The target was the EIIA component of the ascorbate-specific phosphotransferase system from Lactobacillales. Its site combined helices and loops, with nonpolar patches among polar and charged side chains.

Target sequence: MIKELLSLDNIQLGVDVDNWKEAIEVAAQPLLEKGVITRDYVNAMVESVIKFGAYIVIGPGLALAHARPEDGANELGLSITTLKTPVNFGSVDNDPVKIIFCLAAVDSHSHLDVMQAIVRLLYKPGRIEELSKSETKEELVSKLFNEE

Starting minibinder: NNYENETEEERIERKMKMMVLLNMIVMTIQDADDEGLSDEELKEVMKEIKEEIKDPEKADELAEKLEEFLKKRQ

All structures and binding outcomes were computed rather than measured, and may be mistaken. Each mutant was made from the template, the best design so far, and compared with it. Residues belong to the binder unless marked as the target's.

The first mutant had tyrosine in place of Glu9, valine in place of Lys15 and asparagine in place of Gln74. Glu9 had rested against target Tyr123, Lys124 and Pro125. The binder was expected to bind less tightly. Tyr9 kept those neighbours, but Asp33 lost its salt bridge to target Lys51 while Asp39 gained one, leaving the cause unclear.

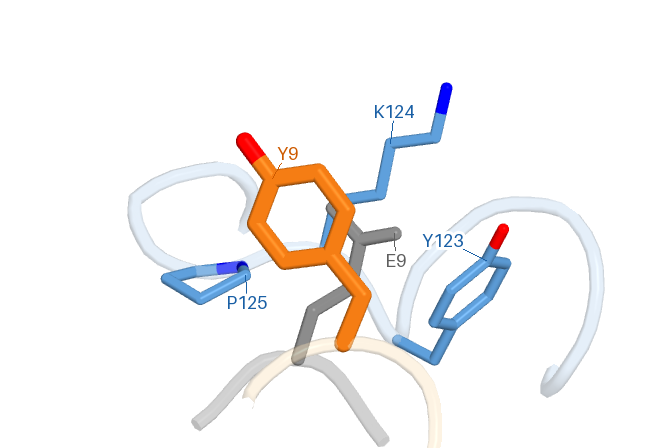
Tyrosine (orange) in place of Glu9 (gray), with target Tyr123, Lys124 and Pro125 (blue). Only one of the repeated predictions is pictured each time, with dashes for its possible hydrogen bonds; the description keeps to bonds found in a majority of the models.

Next came valine in place of Glu9, tyrosine in place of Asn23 and arginine in place of Asp31. Asn23 had hydrogen-bonded to the target's His66 and Tyr55 backbone, and Asp31 had paired with target Arg68. Predicted binding took a large step backward. No reliable pose emerged, so crowding by tyrosine and repulsion between arginines were only conjectures.

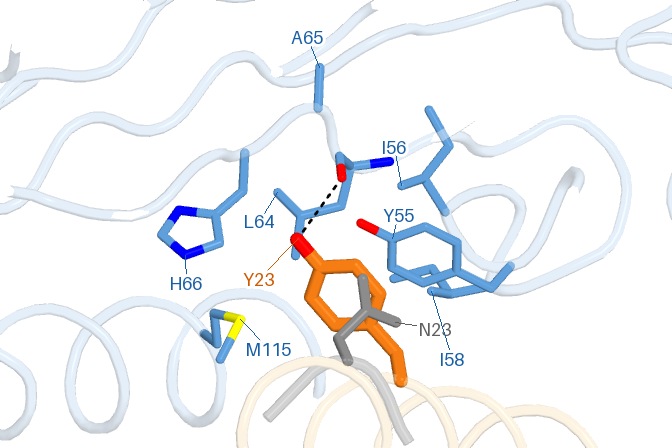
Tyrosine in place of Asn23, with target Tyr55, His66 and Met115.

Another mutant combined histidine in place of Lys15, alanine in place of Met16 and methionine in place of Val26. Met16 had covered target Ile58, Val119 and Tyr123. The modelled variant seemed a weaker binder. Met26 kept valine's partners, but Ala16 reached only target Val119, probably burying less nonpolar surface.

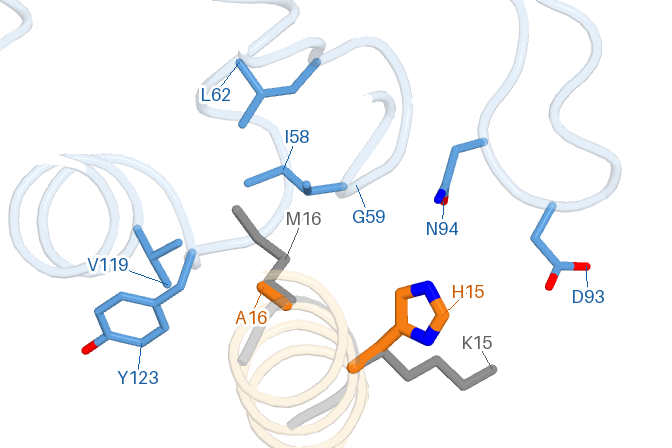
Alanine in place of Met16 and histidine in place of Lys15, with target Ile58, Val119 and Tyr123.

The template then received methionine in place of Lys17, glutamate in place of Gln30 and lysine in place of Glu35. Gln30 had touched target Ser48, Phe52 and Arg68. No net effect on binding was predicted. Glu30 added a salt bridge to target Arg68 and Met17 settled against target Val119, without evident benefit.

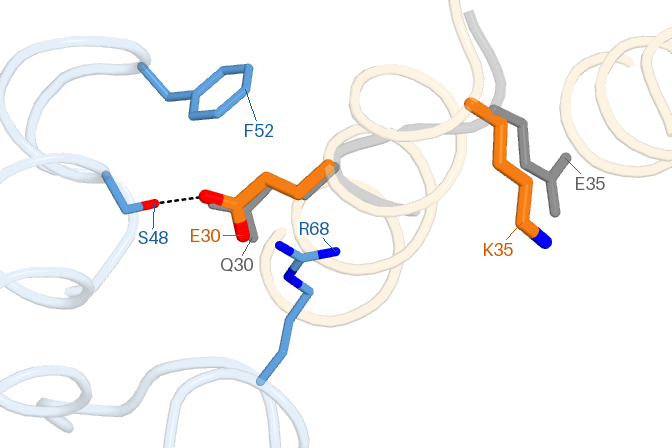
Glutamate in place of Gln30 and lysine in place of Glu35, with target Ser48, Phe52 and Arg68.

Tyrosine in place of Asn23, the partner of target His66, was paired with leucine in place of Asp31, a partner of target Arg68. Following these replacements, computed binding was far weaker. Again the pose was uncertain. Tyrosine was the shared suspect, although both mutants carrying it here also lacked Asp31.

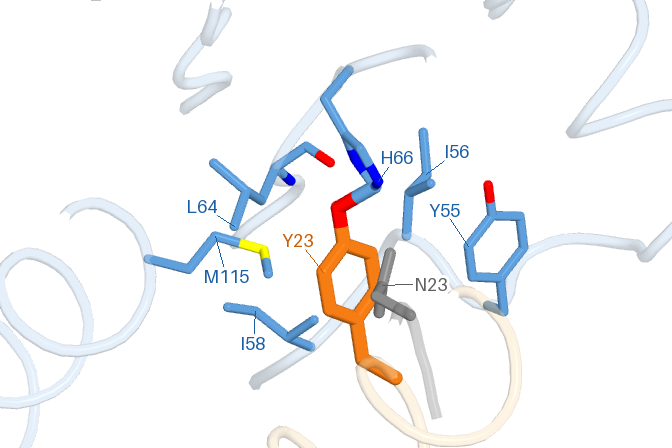
Tyrosine in place of Asn23, with target Tyr55, Ile58 and His66.

The sixth mutant carried aspartate in place of Glu8, which had touched target Pro125, and arginine in place of Met16, which had covered target Ile58. The prediction was much looser binding. Both contacts disappeared, and arginine probably paid a price for bringing charge onto a nonpolar patch.

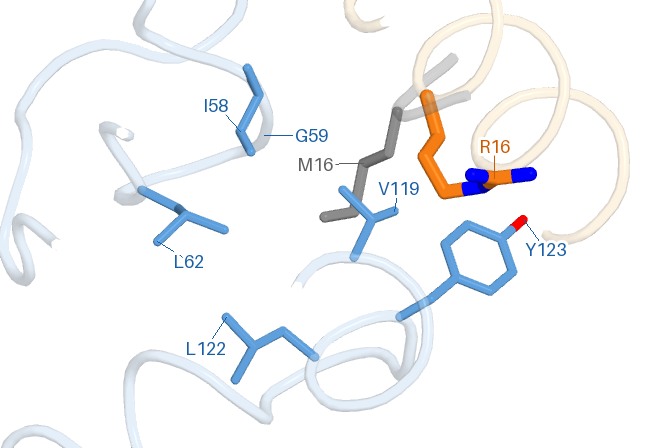
Arginine in place of Met16, with target Ile58, Val119 and Tyr123.

Valine in place of Ile12 came with isoleucine in place of Val20 and aspartate in place of Asn23. Ile12 had touched target Tyr123 and Pro125, and the others target Met115. The binder was expected to hold less tightly. Ile20 gained neighbours, but Val12 lost target Pro125. Asp23 hydrogen-bonded to target His66 and His111 but not the target's Tyr55 backbone, plausibly because aspartate lacks asparagine's donor group.

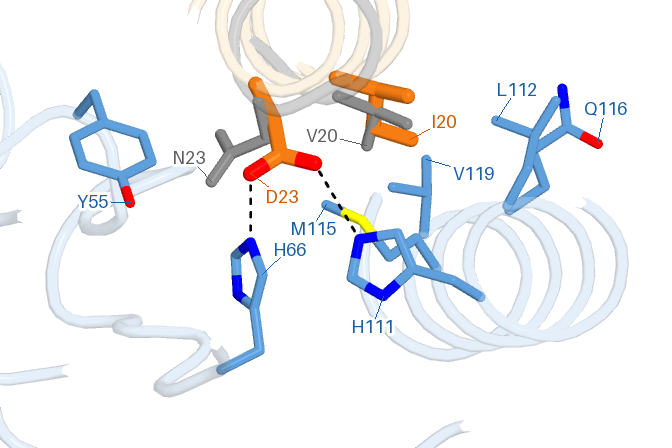
Aspartate in place of Asn23 and isoleucine in place of Val20, with target Tyr55, His66 and Met115.

Serine in place of Gln30 and tryptophan in place of Asp34 altered partners of target Arg68. For predicted binding, this was neither gain nor loss. Ser30 made no lasting contact, while Trp34 lay against target Phe52, perhaps compensating.

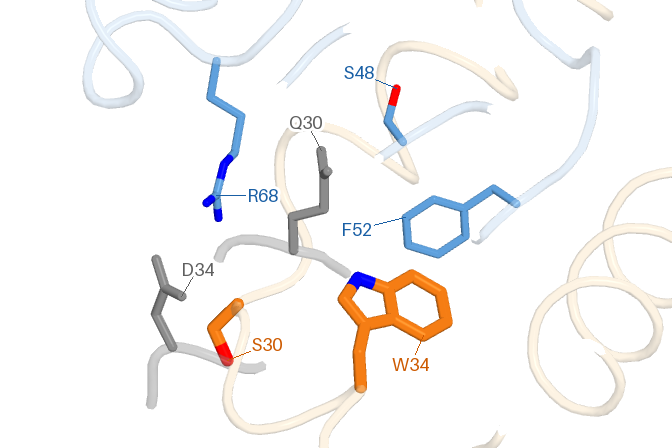
Serine in place of Gln30 and tryptophan in place of Asp34, with target Ser48, Phe52 and Arg68.

Histidine in place of Glu8 and alanine in place of Glu9 changed neighbours of target Pro125. The modelled variant seemed no different as a binder. Both new residues still touched that proline, suggesting that neither charge was essential.

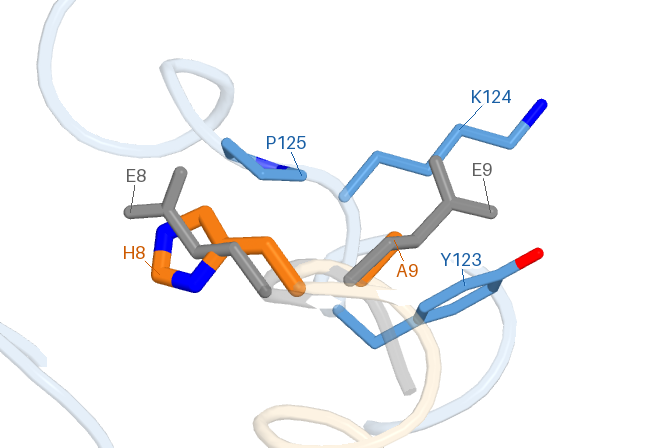
Alanine in place of Glu9 and histidine in place of Glu8, with target Tyr123 and Pro125.

The tenth mutant had glutamine in place of Ile12, beside target Tyr123 and Pro125, and lysine in place of Met46, which lacked a stable contact. Predicted binding was enhanced, and this became the template. Gln12 reached target Pro60 and hydrogen-bonded to the target's Tyr123 backbone, which isoleucine's side chain cannot do. That bond may have helped, though Lys46 and new contacts from the binder's second helix could also have contributed.

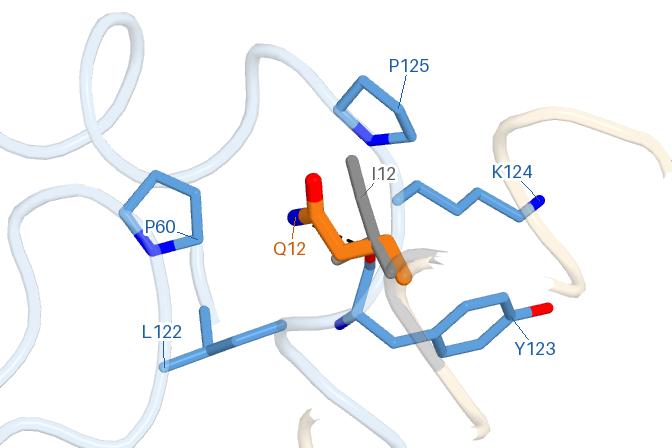
Glutamine in place of Ile12, with target Pro60, Tyr123 and Pro125.

Glutamate in place of Gln30, beside target Arg68, returned with leucine in place of Glu48 and proline in place of Leu62, both off the interface. Afterward, the binder was computed to bind more strongly, and all three were carried forward. Glu30 again formed a salt bridge with target Arg68, but the earlier mutant with that bridge had shown no gain, so the contacts did not fully explain this one.

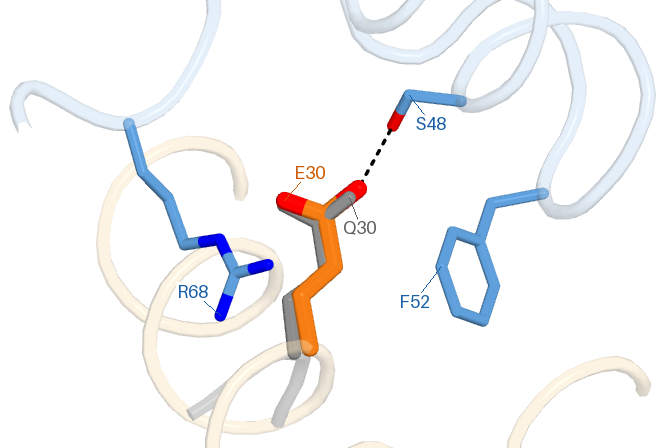
Glutamate in place of Gln30, with target Ser48, Phe52 and Arg68.

Then came leucine in place of Glu9, which had touched target Lys124 and Pro125, and methionine in place of Glu13, which had touched target Tyr123. Here the prediction was looser binding. Both newcomers met that tyrosine while Gln12 and Met16 lost their packing against it, suggesting competition for the ring.

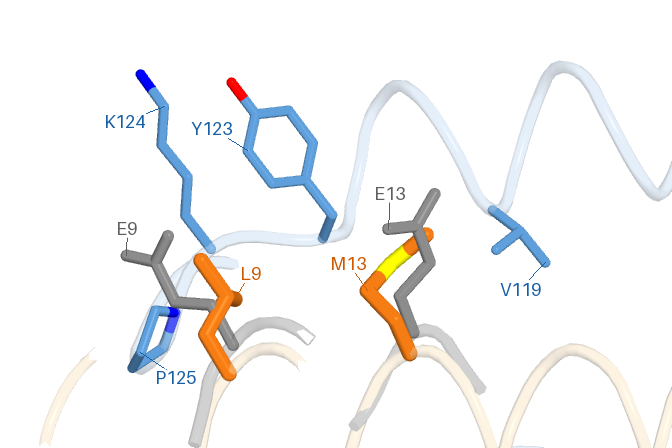
Leucine in place of Glu9 and methionine in place of Glu13, with target Val119, Tyr123 and Lys124.

Glutamate in place of Lys43, alanine in place of Glu51 and glutamate in place of Asp60 involved no regular target contacts. The binder was expected to bind about as tightly. The new side chains also stayed off the interface, probably explaining the result.

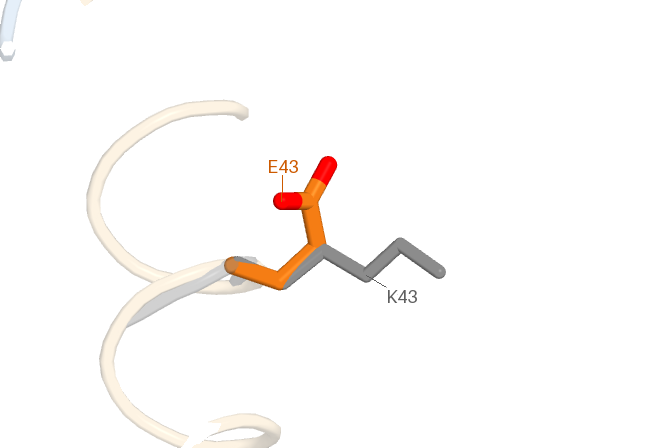
Glutamate in place of Lys43, with no target residue close enough to show.

The fourteenth mutant had arginine in place of Glu9, proline in place of Asp34 and alanine in place of Lys54. Glu9 had adjoined target Lys124, and Asp34 had paired with target Arg68. Predicted binding fell far behind the template's. Arg9 brought like charge near target Lys124, and positions 30 and 34 lost their salt bridges. Repulsion and helix distortion by proline were both plausible causes.

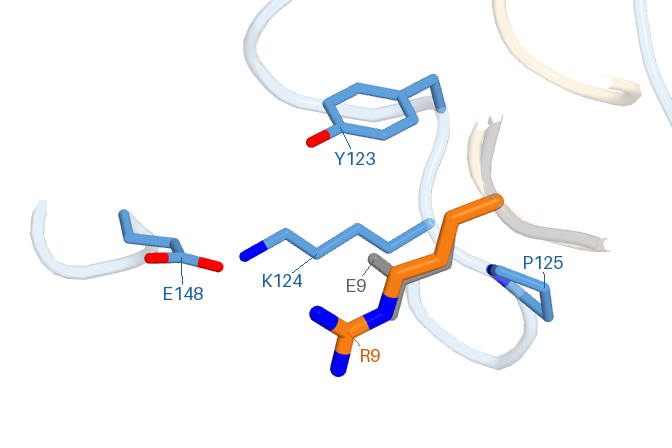
Arginine in place of Glu9, with target Tyr123, Lys124 and Pro125.

Arginine in place of Lys15 accompanied asparagine in place of Val45 and methionine in place of Glu52. Only Val45 had even grazed the target, at its Phe52. The modelled variant seemed a stronger binder and became the template. Arg15 formed a salt bridge with target Asp93, a likely contributor given arginine's reach, though it was never tested alone.

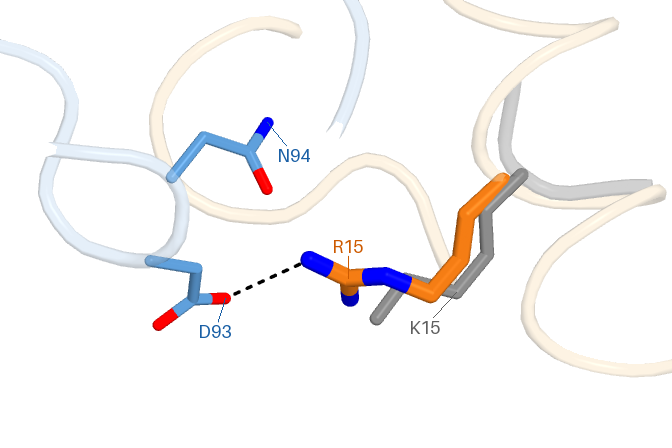
Arginine in place of Lys15, with target Asp93 and Asn94.

The template next received methionine in place of Arg15, alanine in place of Met24 and alanine in place of Met27. Met24 had touched target Ser108 and Leu112, and Met27 target His66, Arg68 and His111. Predicted binding was severely impaired. The pose shifted, Met15 met target Val119 instead of target Asp93, and neither alanine held a contact. Lost packing and charge pairing may both have mattered.

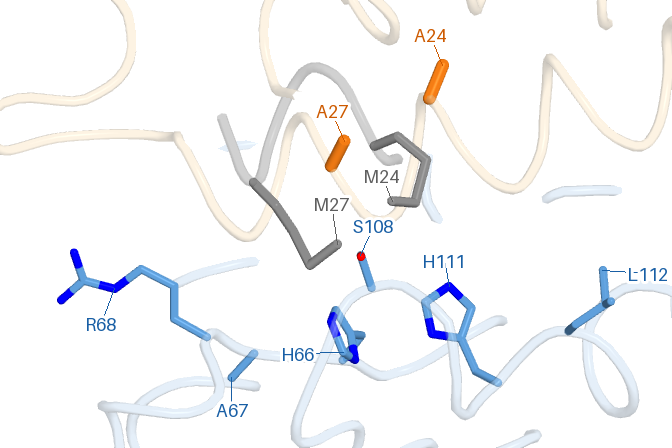
Alanine in place of both Met24 and Met27, with target His66, Arg68 and Leu112.

The best design was the fifteenth mutant, predicted to bind far better than the start. It carried Gln12, Arg15, Glu30, Asn45, Lys46, Leu48, Met52 and Pro62.

Final sequence: NNYENETEEERQERRMKMMVLLNMIVMTIEDADDEGLSDEELKENKKLIKEMIKDPEKADEPAEKLEEFLKKRQ

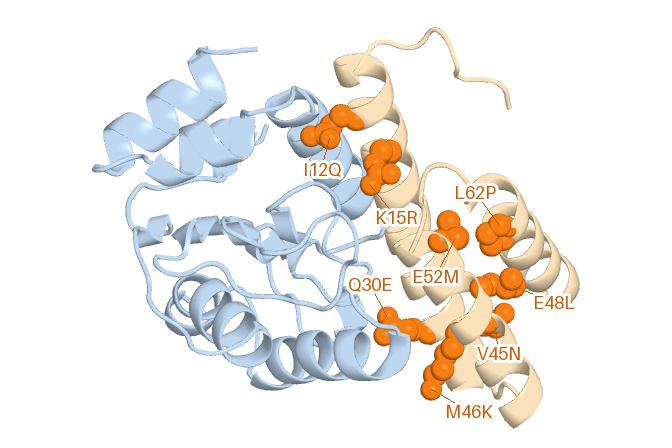
The final complex, with the target pale blue, the binder pale orange and replaced side chains as orange spheres.

Overall, the predictions favored an interface carried by the binder's first helix, with the second helping to cover target Phe52. Its centre suited long nonpolar side chains at 16, 24 and 27, around a small hydrogen-bonding amide at 23. The preferred flanks were polar: glutamine at 12 near target Tyr123, arginine at 15 for target Asp93, and acids at 30, 31 and 34 for target Arg68, though 30 and 34 tolerated an alternative pair. Since replacements always came in groups, the warnings remained inferences: avoid tyrosine or aspartate at 23, shortened methionines, arginine at 9 or 16, proline at 34, and added nonpolar bulk at 9 and 13.